Q: What is the target, and what is the starting binder?

A: The target is a restriction endonuclease subunit S from Bacteroidaceae, possibly just one domain of it. The binder is a nanobody.

Target: MGKPNVRIAECLECTSSTLQESEVSEVGTYPVYGANGIVGYLDSYNTSDEAIIYIVKDGSGVGSVAYVKGRCSATGTLNILTAQKDYSLQFLYYLLKVFNYDPYKTGMAIPHIYFKDYGKTKIFCPSYNVQLLYARMLVAIDTKLLTEEKYLYRLNCQKQYLLRQMFI

Starting nanobody: QVQLAESGGGLVQPGGSLRLSCSASGGIDSLDDVGWYRQAPGKQRELVASIGSNPYFGTNYADSVKGRFTISRDNVEKRVYLEMNNLKPEDTAVYYCNAIKDLKLYWGQGTQVTVSS

Co-folded model of the target and the binder:
Amino acid sequence: MGKPNVRIAECLECTSSTLQESEVSEVGTYPVYGANGIVGYLDSYNTSDEAIIYIVKDGSGVGSVAYVKGRCSATGTLNILTAQKDYSLQFLYYLLKVFNYDPYKTGMAIPHIYFKDYGKTKIFCPSYNVQLLYARMLVAIDTKLLTEEKYLYRLNCQKQYLLRQMFI
Amino acid sequence: QVQLAESGGGLVQPGGSLRLSCSASGGIDSLDDVGWYRQAPGKQRELVASIGSNPYFGTNYADSVKGRFTISRDNVEKRVYLEMNNLKPEDTAVYYCNAIKDLKLYWGQGTQVTVSS
Repeated sequence: MGKPNVRIAECLECTSSTLQESEVSEVGTYPVYGANGIVGYLDSYNTSDEAIIYIVKDGSGVGSVAYVKGRCSATGTLNILTAQKDYSLQFLYYLLKVFNYDPYKTGMAIPHIYFKDYGKTKIFCPSYNVQLLYARMLVAIDTKLLTEEKYLYRLNCQKQYLLRQMFI
Repeated sequence: QVQLAESGGGLVQPGGSLRLSCSASGGIDSLDDVGWYRQAPGKQRELVASIGSNPYFGTNYADSVKGRFTISRDNVEKRVYLEMNNLKPEDTAVYYCNAIKDLKLYWGQGTQVTVSS
């Protein structure tokens, strides 16, 4: 692991949204993301890049990070992050998943984080080519994990079905 | 122990097209991720495109080739292709197939692509 060499705010650009959950529909062309995932749909979108990172910026799920491809919208509970020149969004997504947001949480009743605060933290970014290689490797591992998790879930379901049929 | 073989390189005029192909000794579908790198004289080797077993998260393109190049996997022919359209002189390089299997990197020997009038 290398020494921290760059601030999060130098790698990522943050934007915010005023979109509220009450403004979204159950049907539409593009998904709308909130603190707990897809909260609805709209025929419009408030993102322009092919992929973005979302961080939940308030509530009990504050600091949760997601990587999303495609046109979409985010509600006001999310920070929308895109990569600066020479940084891989996928690499930064994995880095942010292990980042500790606890020092930046404020508020007693409803915890909140601000990009102006956690964006000042230095992280280690290797060269762009190395970022891309690490992203390829991490995505490959995640894909294997998801496959194995699906298989494990299916086996559990089969086991529960057999137990009910054989003993109850 | 994975051996990669490239084909499809050559000389082409600007605006032309080529299709590179990559195969592997144990089959392409045994690999976790397959990519194409290129290296022009005096430059660092750079990723051009990659495709993993989850194409939603595992398909990537360099900015310089987006909209012109397409990477794809053919499960019948057991090959990974790089379709290169609207080729430019700056695309001239040796193109290498690269694969990830069990966190190890494997490289092909490379195929020359030359874009010149």

All structures and binding effects here are computed predictions, not laboratory measurements.

Q: Where is the site?

A: Mostly on a helical stretch of the target from Asn129 to Lys144, together with Gln90 and the strand residues Tyr67 and Lys69. Numbering runs sequentially along each chain, without an antibody scheme.

Q: Binder Ser50 rests against target Arg136, while binder Phe57 lies on Tyr67 and hydrogen-bonds through its backbone to Gln90. Would S50D with F57I hurt binding?

A: Yes, it's predicted to hurt badly. No reliable bound structure emerges. Aspartate may crowd charge beside the binder's Asp33, or branched isoleucine may fit poorly.

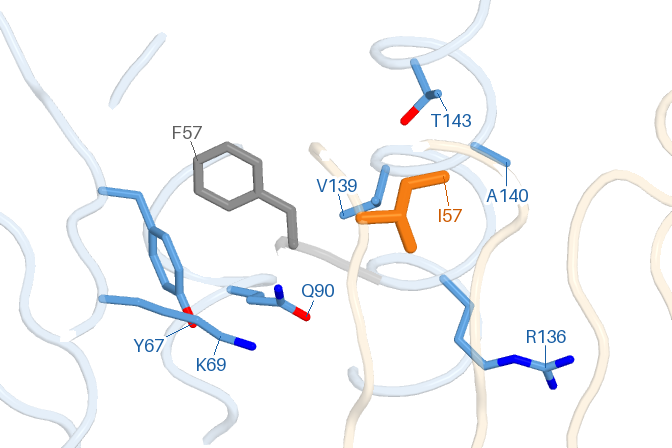
F57I on the earlier pose, with the old side chain gray, the new one orange and target residues, including Tyr67 and Gln90, blue. Only one of the repeated predictions is pictured each time, with dashes for its possible hydrogen bonds; only those that persist from model to model count as bonds in the text.

Q: Binder Gly35 grazes target Arg136, and binder Asn54 contacts Thr143. What verdict would you give G35D with N54G?

A: Very unfavourable; predicted binding drops, leaving no dependable complex. Aspartate may lack room, or glycine may loosen CDR2.

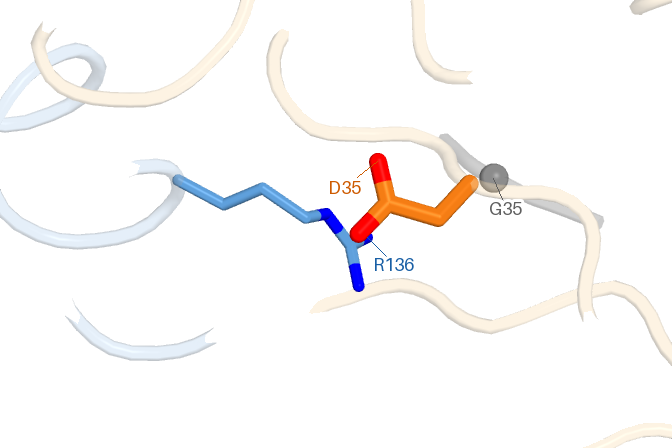
G35D on the earlier pose, with target Arg136.

Q: Binder Tyr56 lies against target Lys69 and hydrogen-bonds with it, next to Phe57 on Tyr67. Do Y56I and F57L make a weaker binder?

A: No, a stronger one in the prediction, and this becomes the best design so far. Ile56 gives up one hydrogen bond but keeps its backbone bond and packing with Lys69. Leu57 keeps phenylalanine's contacts, and binder Asp33 now nestles against Arg136. Smaller aliphatic side chains may seat the loop better, though neither replacement is tried alone.

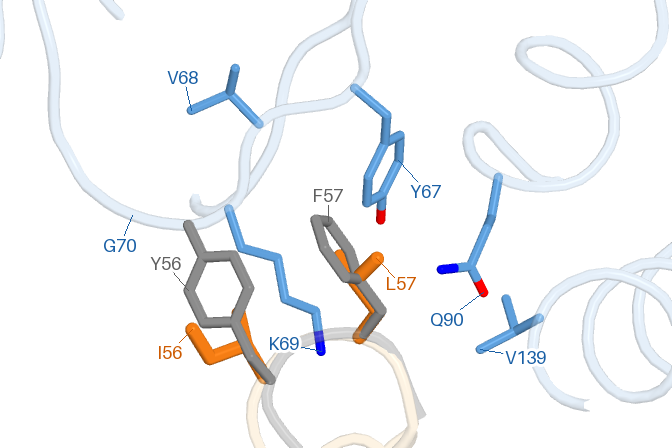
Y56I and F57L with target Tyr67, Lys69, Gln90 and Val139.

Q: Binder Gly58 just reaches target Val139, and binder Leu103 brushes Met137. Would dropping G58D with L103M mean missing a better binder?

A: No, drop it; predicted binding declines steeply, with no convincing docked arrangement. Aspartate near a nonpolar valine could be costly, as could losing leucine's shape.

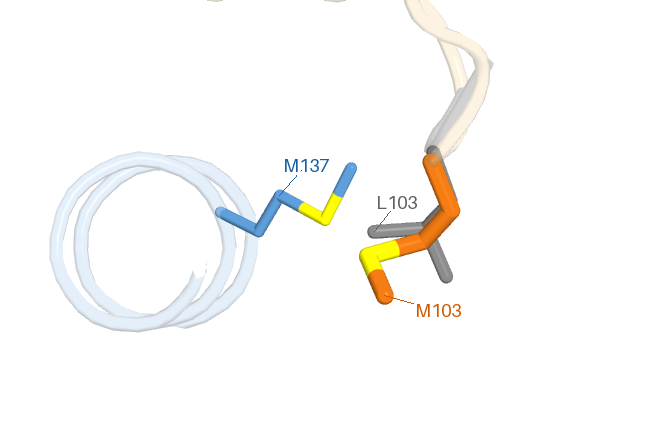
L103M on the earlier pose, with target Met137.

Q: Binder Thr59 makes a backbone hydrogen bond to target Lys69, and binder Asp102 a salt bridge to Lys144. Would T59I with D102N count as affinity maturation?

A: No, predicted affinity stays about flat, so neither is kept. The backbone bond survives, Asn102 hydrogen-bonds to Lys144, and binder Asn54 leaves Thr143. A neutral polar partner seems adequate at 102.

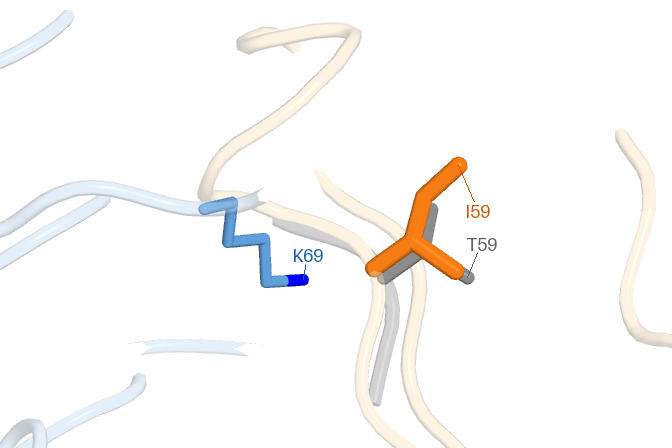
T59I with target Lys69.

Q: If binder Leu103, which brushes target Met137, underwent L103T alone, would the result be stronger or weaker?

A: Much weaker by prediction, with no trustworthy complex. So light a contact hardly explains that; leucine may help shape CDR3 or cover nearby nonpolar surface.

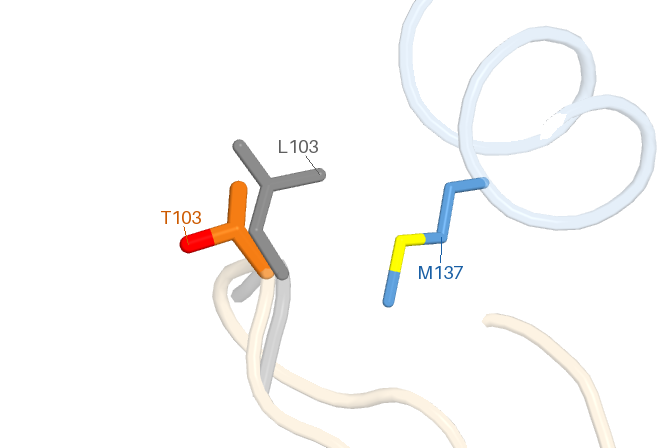
L103T on the earlier pose, with target Met137.

Q: Binder Ser50 sits against target Arg136. Would S50N hurt binding?

A: No, it's expected to help, and it joins the best design so far. Asn50 still lies on Arg136, while binder Asn54 loses Thr143. The larger, uncharged amide may fill the space better, though no new bond accounts for the gain.

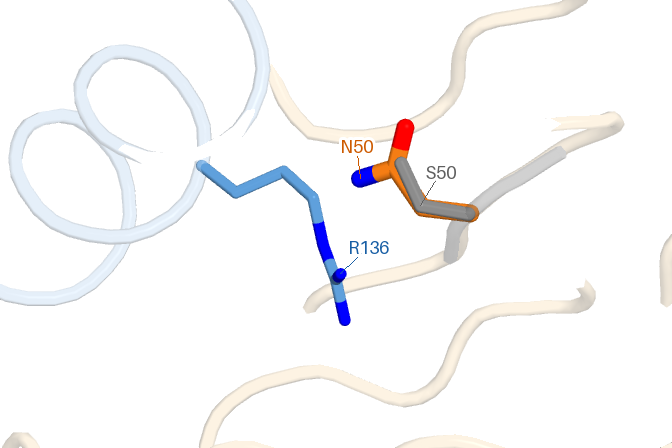
S50N with target Arg136.

Q: Binder Asp32 forms a salt bridge with target Lys144, and binder Asn98 hydrogen-bonds to Arg136. What is the verdict on D32F with N98E?

A: Strongly unfavourable; predicted binding falls and no clear bound structure remains. Phenylalanine cannot pair with lysine's charge, and glutamate may be too long for asparagine's place. Either could be responsible.

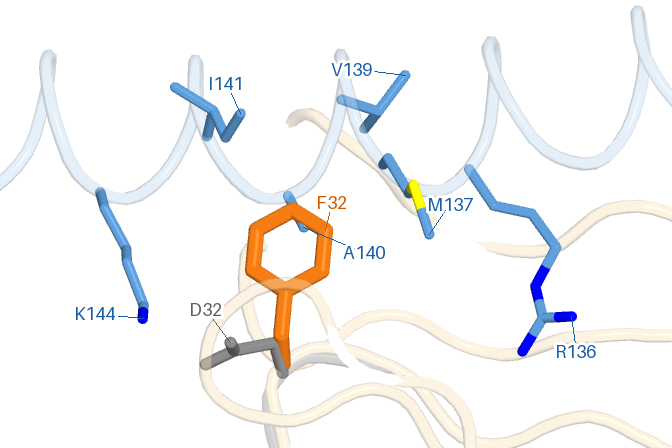
D32F on the earlier pose, with target Arg136, Ala140 and Lys144.

Q: Binder Gly35 and Ser53 only skim target Arg136 and Thr143, respectively. Do G35A and S53Y weaken the binder?

A: No, it's modelled as stronger, and both carry forward. The new residues still make only glancing contact, but binder Asn54 gains packing on Val139, Ile56 on Tyr67 and Leu57 on Gln90. The benefit looks indirect, perhaps a better-seated CDR2, and cannot be assigned to one replacement.

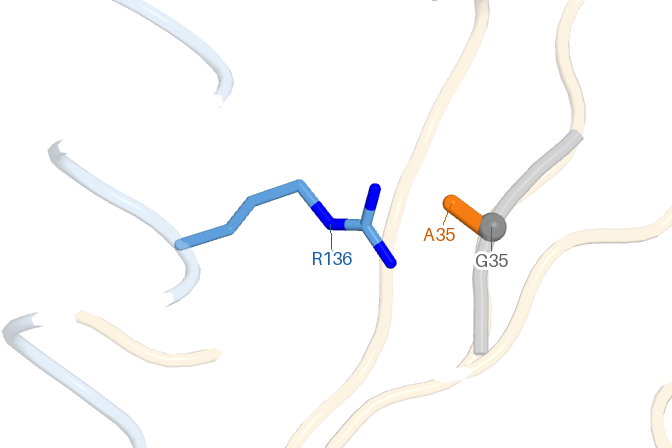
G35A with target Arg136.

Q: Binder Asp33 has a salt bridge to target Arg136, and binder Leu57 contacts Tyr67, Gln90 and Val139. Would skipping D33Q with L57H mean missing a better binder?

A: No, skip it; expected binding falls sharply, and no credible complex forms. The mutant removes a charge pair and puts a polar ring into a largely nonpolar patch, and either might suffice.

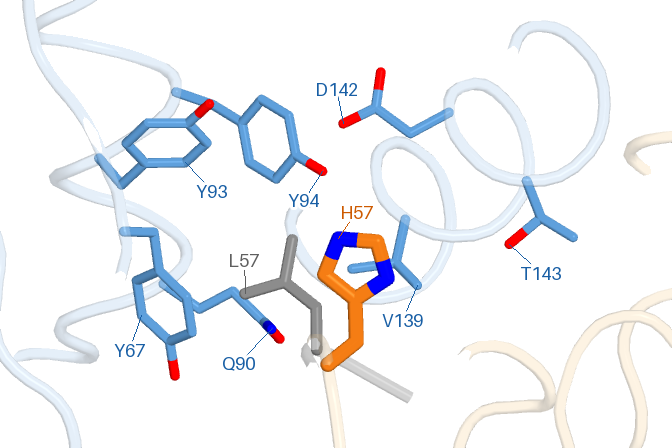
L57H with target Tyr67, Gln90 and Val139.

Q: Binder Thr59 bonds to target Lys69 through its backbone. Would T59W mature affinity?

A: No, computed affinity barely moves, and threonine stays. The bond persists, though binder Asn54 loses Val139. As with isoleucine, the side chain seems to matter little because the backbone does the work.

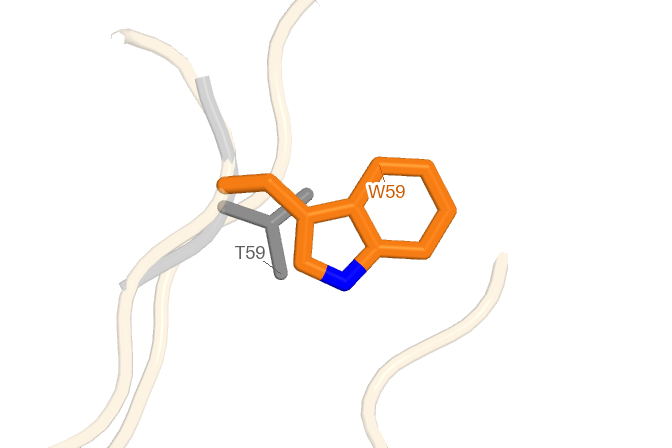
T59W, with no target residue near enough to be drawn.

Q: Binder Asn50 rests on target Arg136, and binder Ile56 on Tyr67 and Lys69. Would N50S with I56K be stronger or weaker?

A: Far weaker, according to the prediction. Ser50 and Lys56 scarcely reach Arg136 and Lys69, and the backbone bond at 56 disappears. Binder Asn54 loses Val139, Leu57 its packing on Gln90, and Asn60 a hydrogen bond to Gln90. Reverting to serine undoes an earlier gain, and Lys56 may be repelled by Lys69.

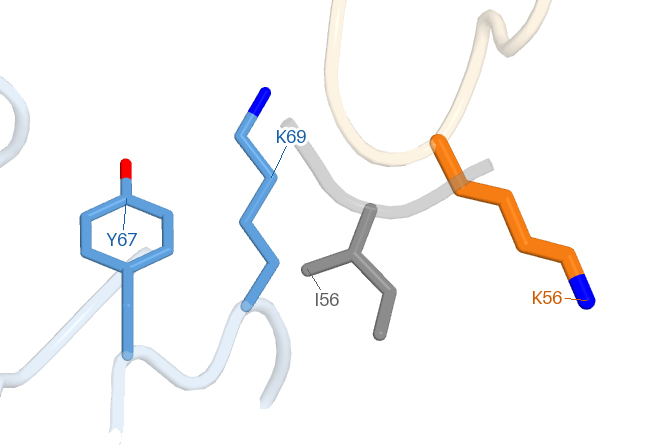
I56K with target Tyr67 and Lys69.

Q: Binder Asp32 both leans on target Lys144 and pairs with its charge. Would D32L alone hurt?

A: Yes, it's predicted to hurt severely. Leu32 contacts Ala140 and Lys144, and binder Tyr53 reaches Lys144, but the salt bridge is gone. Binder Ile56 and Leu57 also leave Tyr67, and Asn54 leaves Val139. Nonpolar contact apparently cannot replace this charge pair, which fits the earlier mutant carrying D32F.

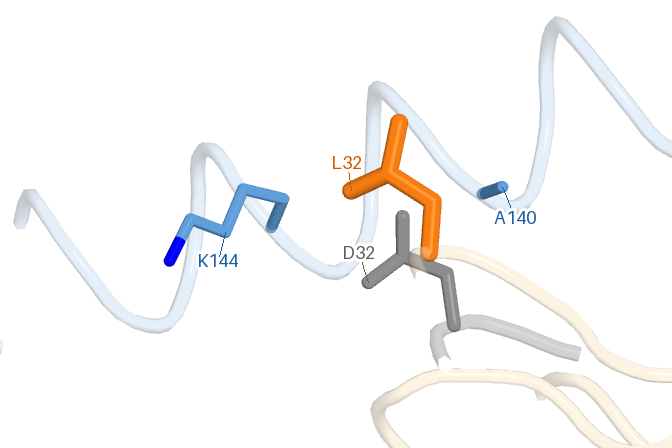
D32L with target Ala140 and Lys144.

Q: Binder Tyr53 makes only slight contact with target Thr143. What verdict would you give Y53K?

A: Neutral; predicted binding is roughly flat, so tyrosine remains. Lys53 is equally peripheral, and binder Ile56 loses Tyr67. The aromatic ring seems dispensable.

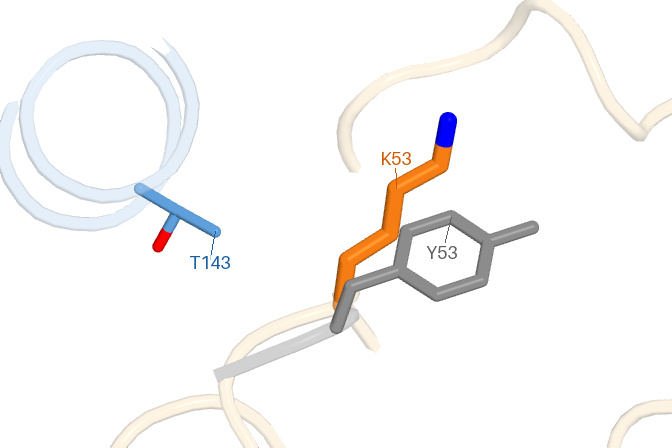
Y53K with target Thr143.

Q: Binder Asp33 pairs with target Arg136, and binder Leu105 lies on Leu133 and Met137. Do D33E and L105R make a weaker binder?

A: Yes, much weaker in the model, with no reliable binding arrangement. Glutamate keeps the charge but may overshoot, while arginine brings charge onto a hydrophobic patch. Their effects cannot be separated.

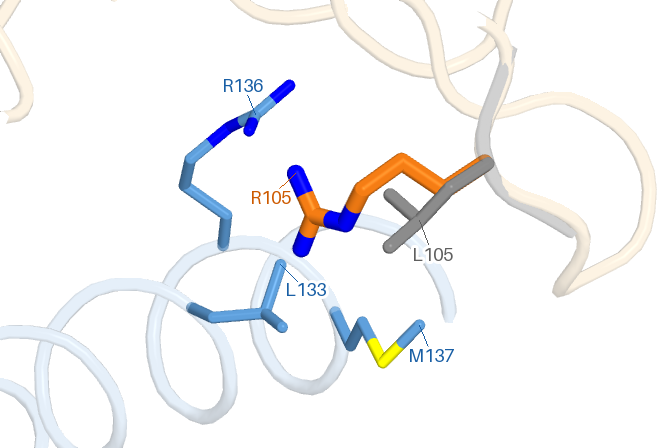
L105R on the earlier pose, with target Leu133, Arg136 and Met137.

Q: Which design comes out best overall?

A: The one carrying G35A, S50N, S53Y, Y56I and F57L. It is predicted to bind far better than the start, with a confidently modelled interface.

Final nanobody: QVQLAESGGGLVQPGGSLRLSCSASGGIDSLDDVAWYRQAPGKQRELVANIGYNPILGTNYADSVKGRFTISRDNVEKRVYLEMNNLKPEDTAVYYCNAIKDLKLYWGQGTQVTVSS

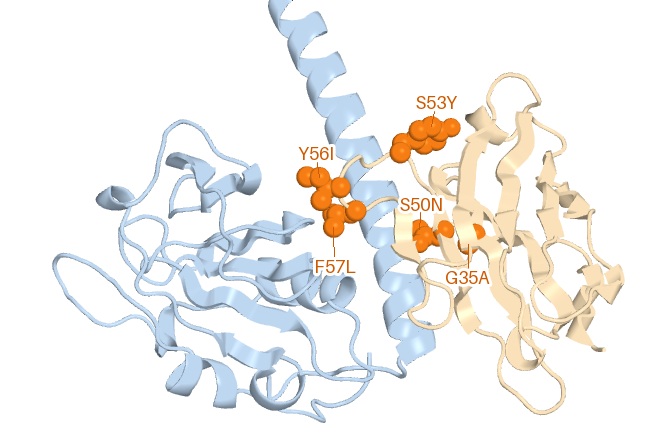
The final complex, with the target pale blue, the binder pale orange and side chains that differ from the start as orange spheres.

Q: What does this target want from a binder?

A: The predictions favor surrounding target Arg136 with binder Asp33, hydrogen bonds from Tyr37 and Asn98, and packing from Leu47, Asn50 and Ile100. Target Lys144 wants aspartate at binder position 32, whereas asparagine appears acceptable at 102.

They also favor nonpolar binder side chains in two places: Ile100, Leu103 and Leu105 over target Leu133, Met137 and Ile141, and Ile56 and Leu57 over Tyr67, Lys69 and Val139. Backbone bonds to target Lys69 and Gln90 help hold CDR2, while the side chains at binder positions 53 and 59 tolerate change.

The clearest things to avoid are leucine at binder position 32 and threonine at 103. New charges at 35, 50, 56, 58, 98 or 105, and replacements of Asp33, also accompany large predicted losses, but only in paired mutants, so those warnings are less certain.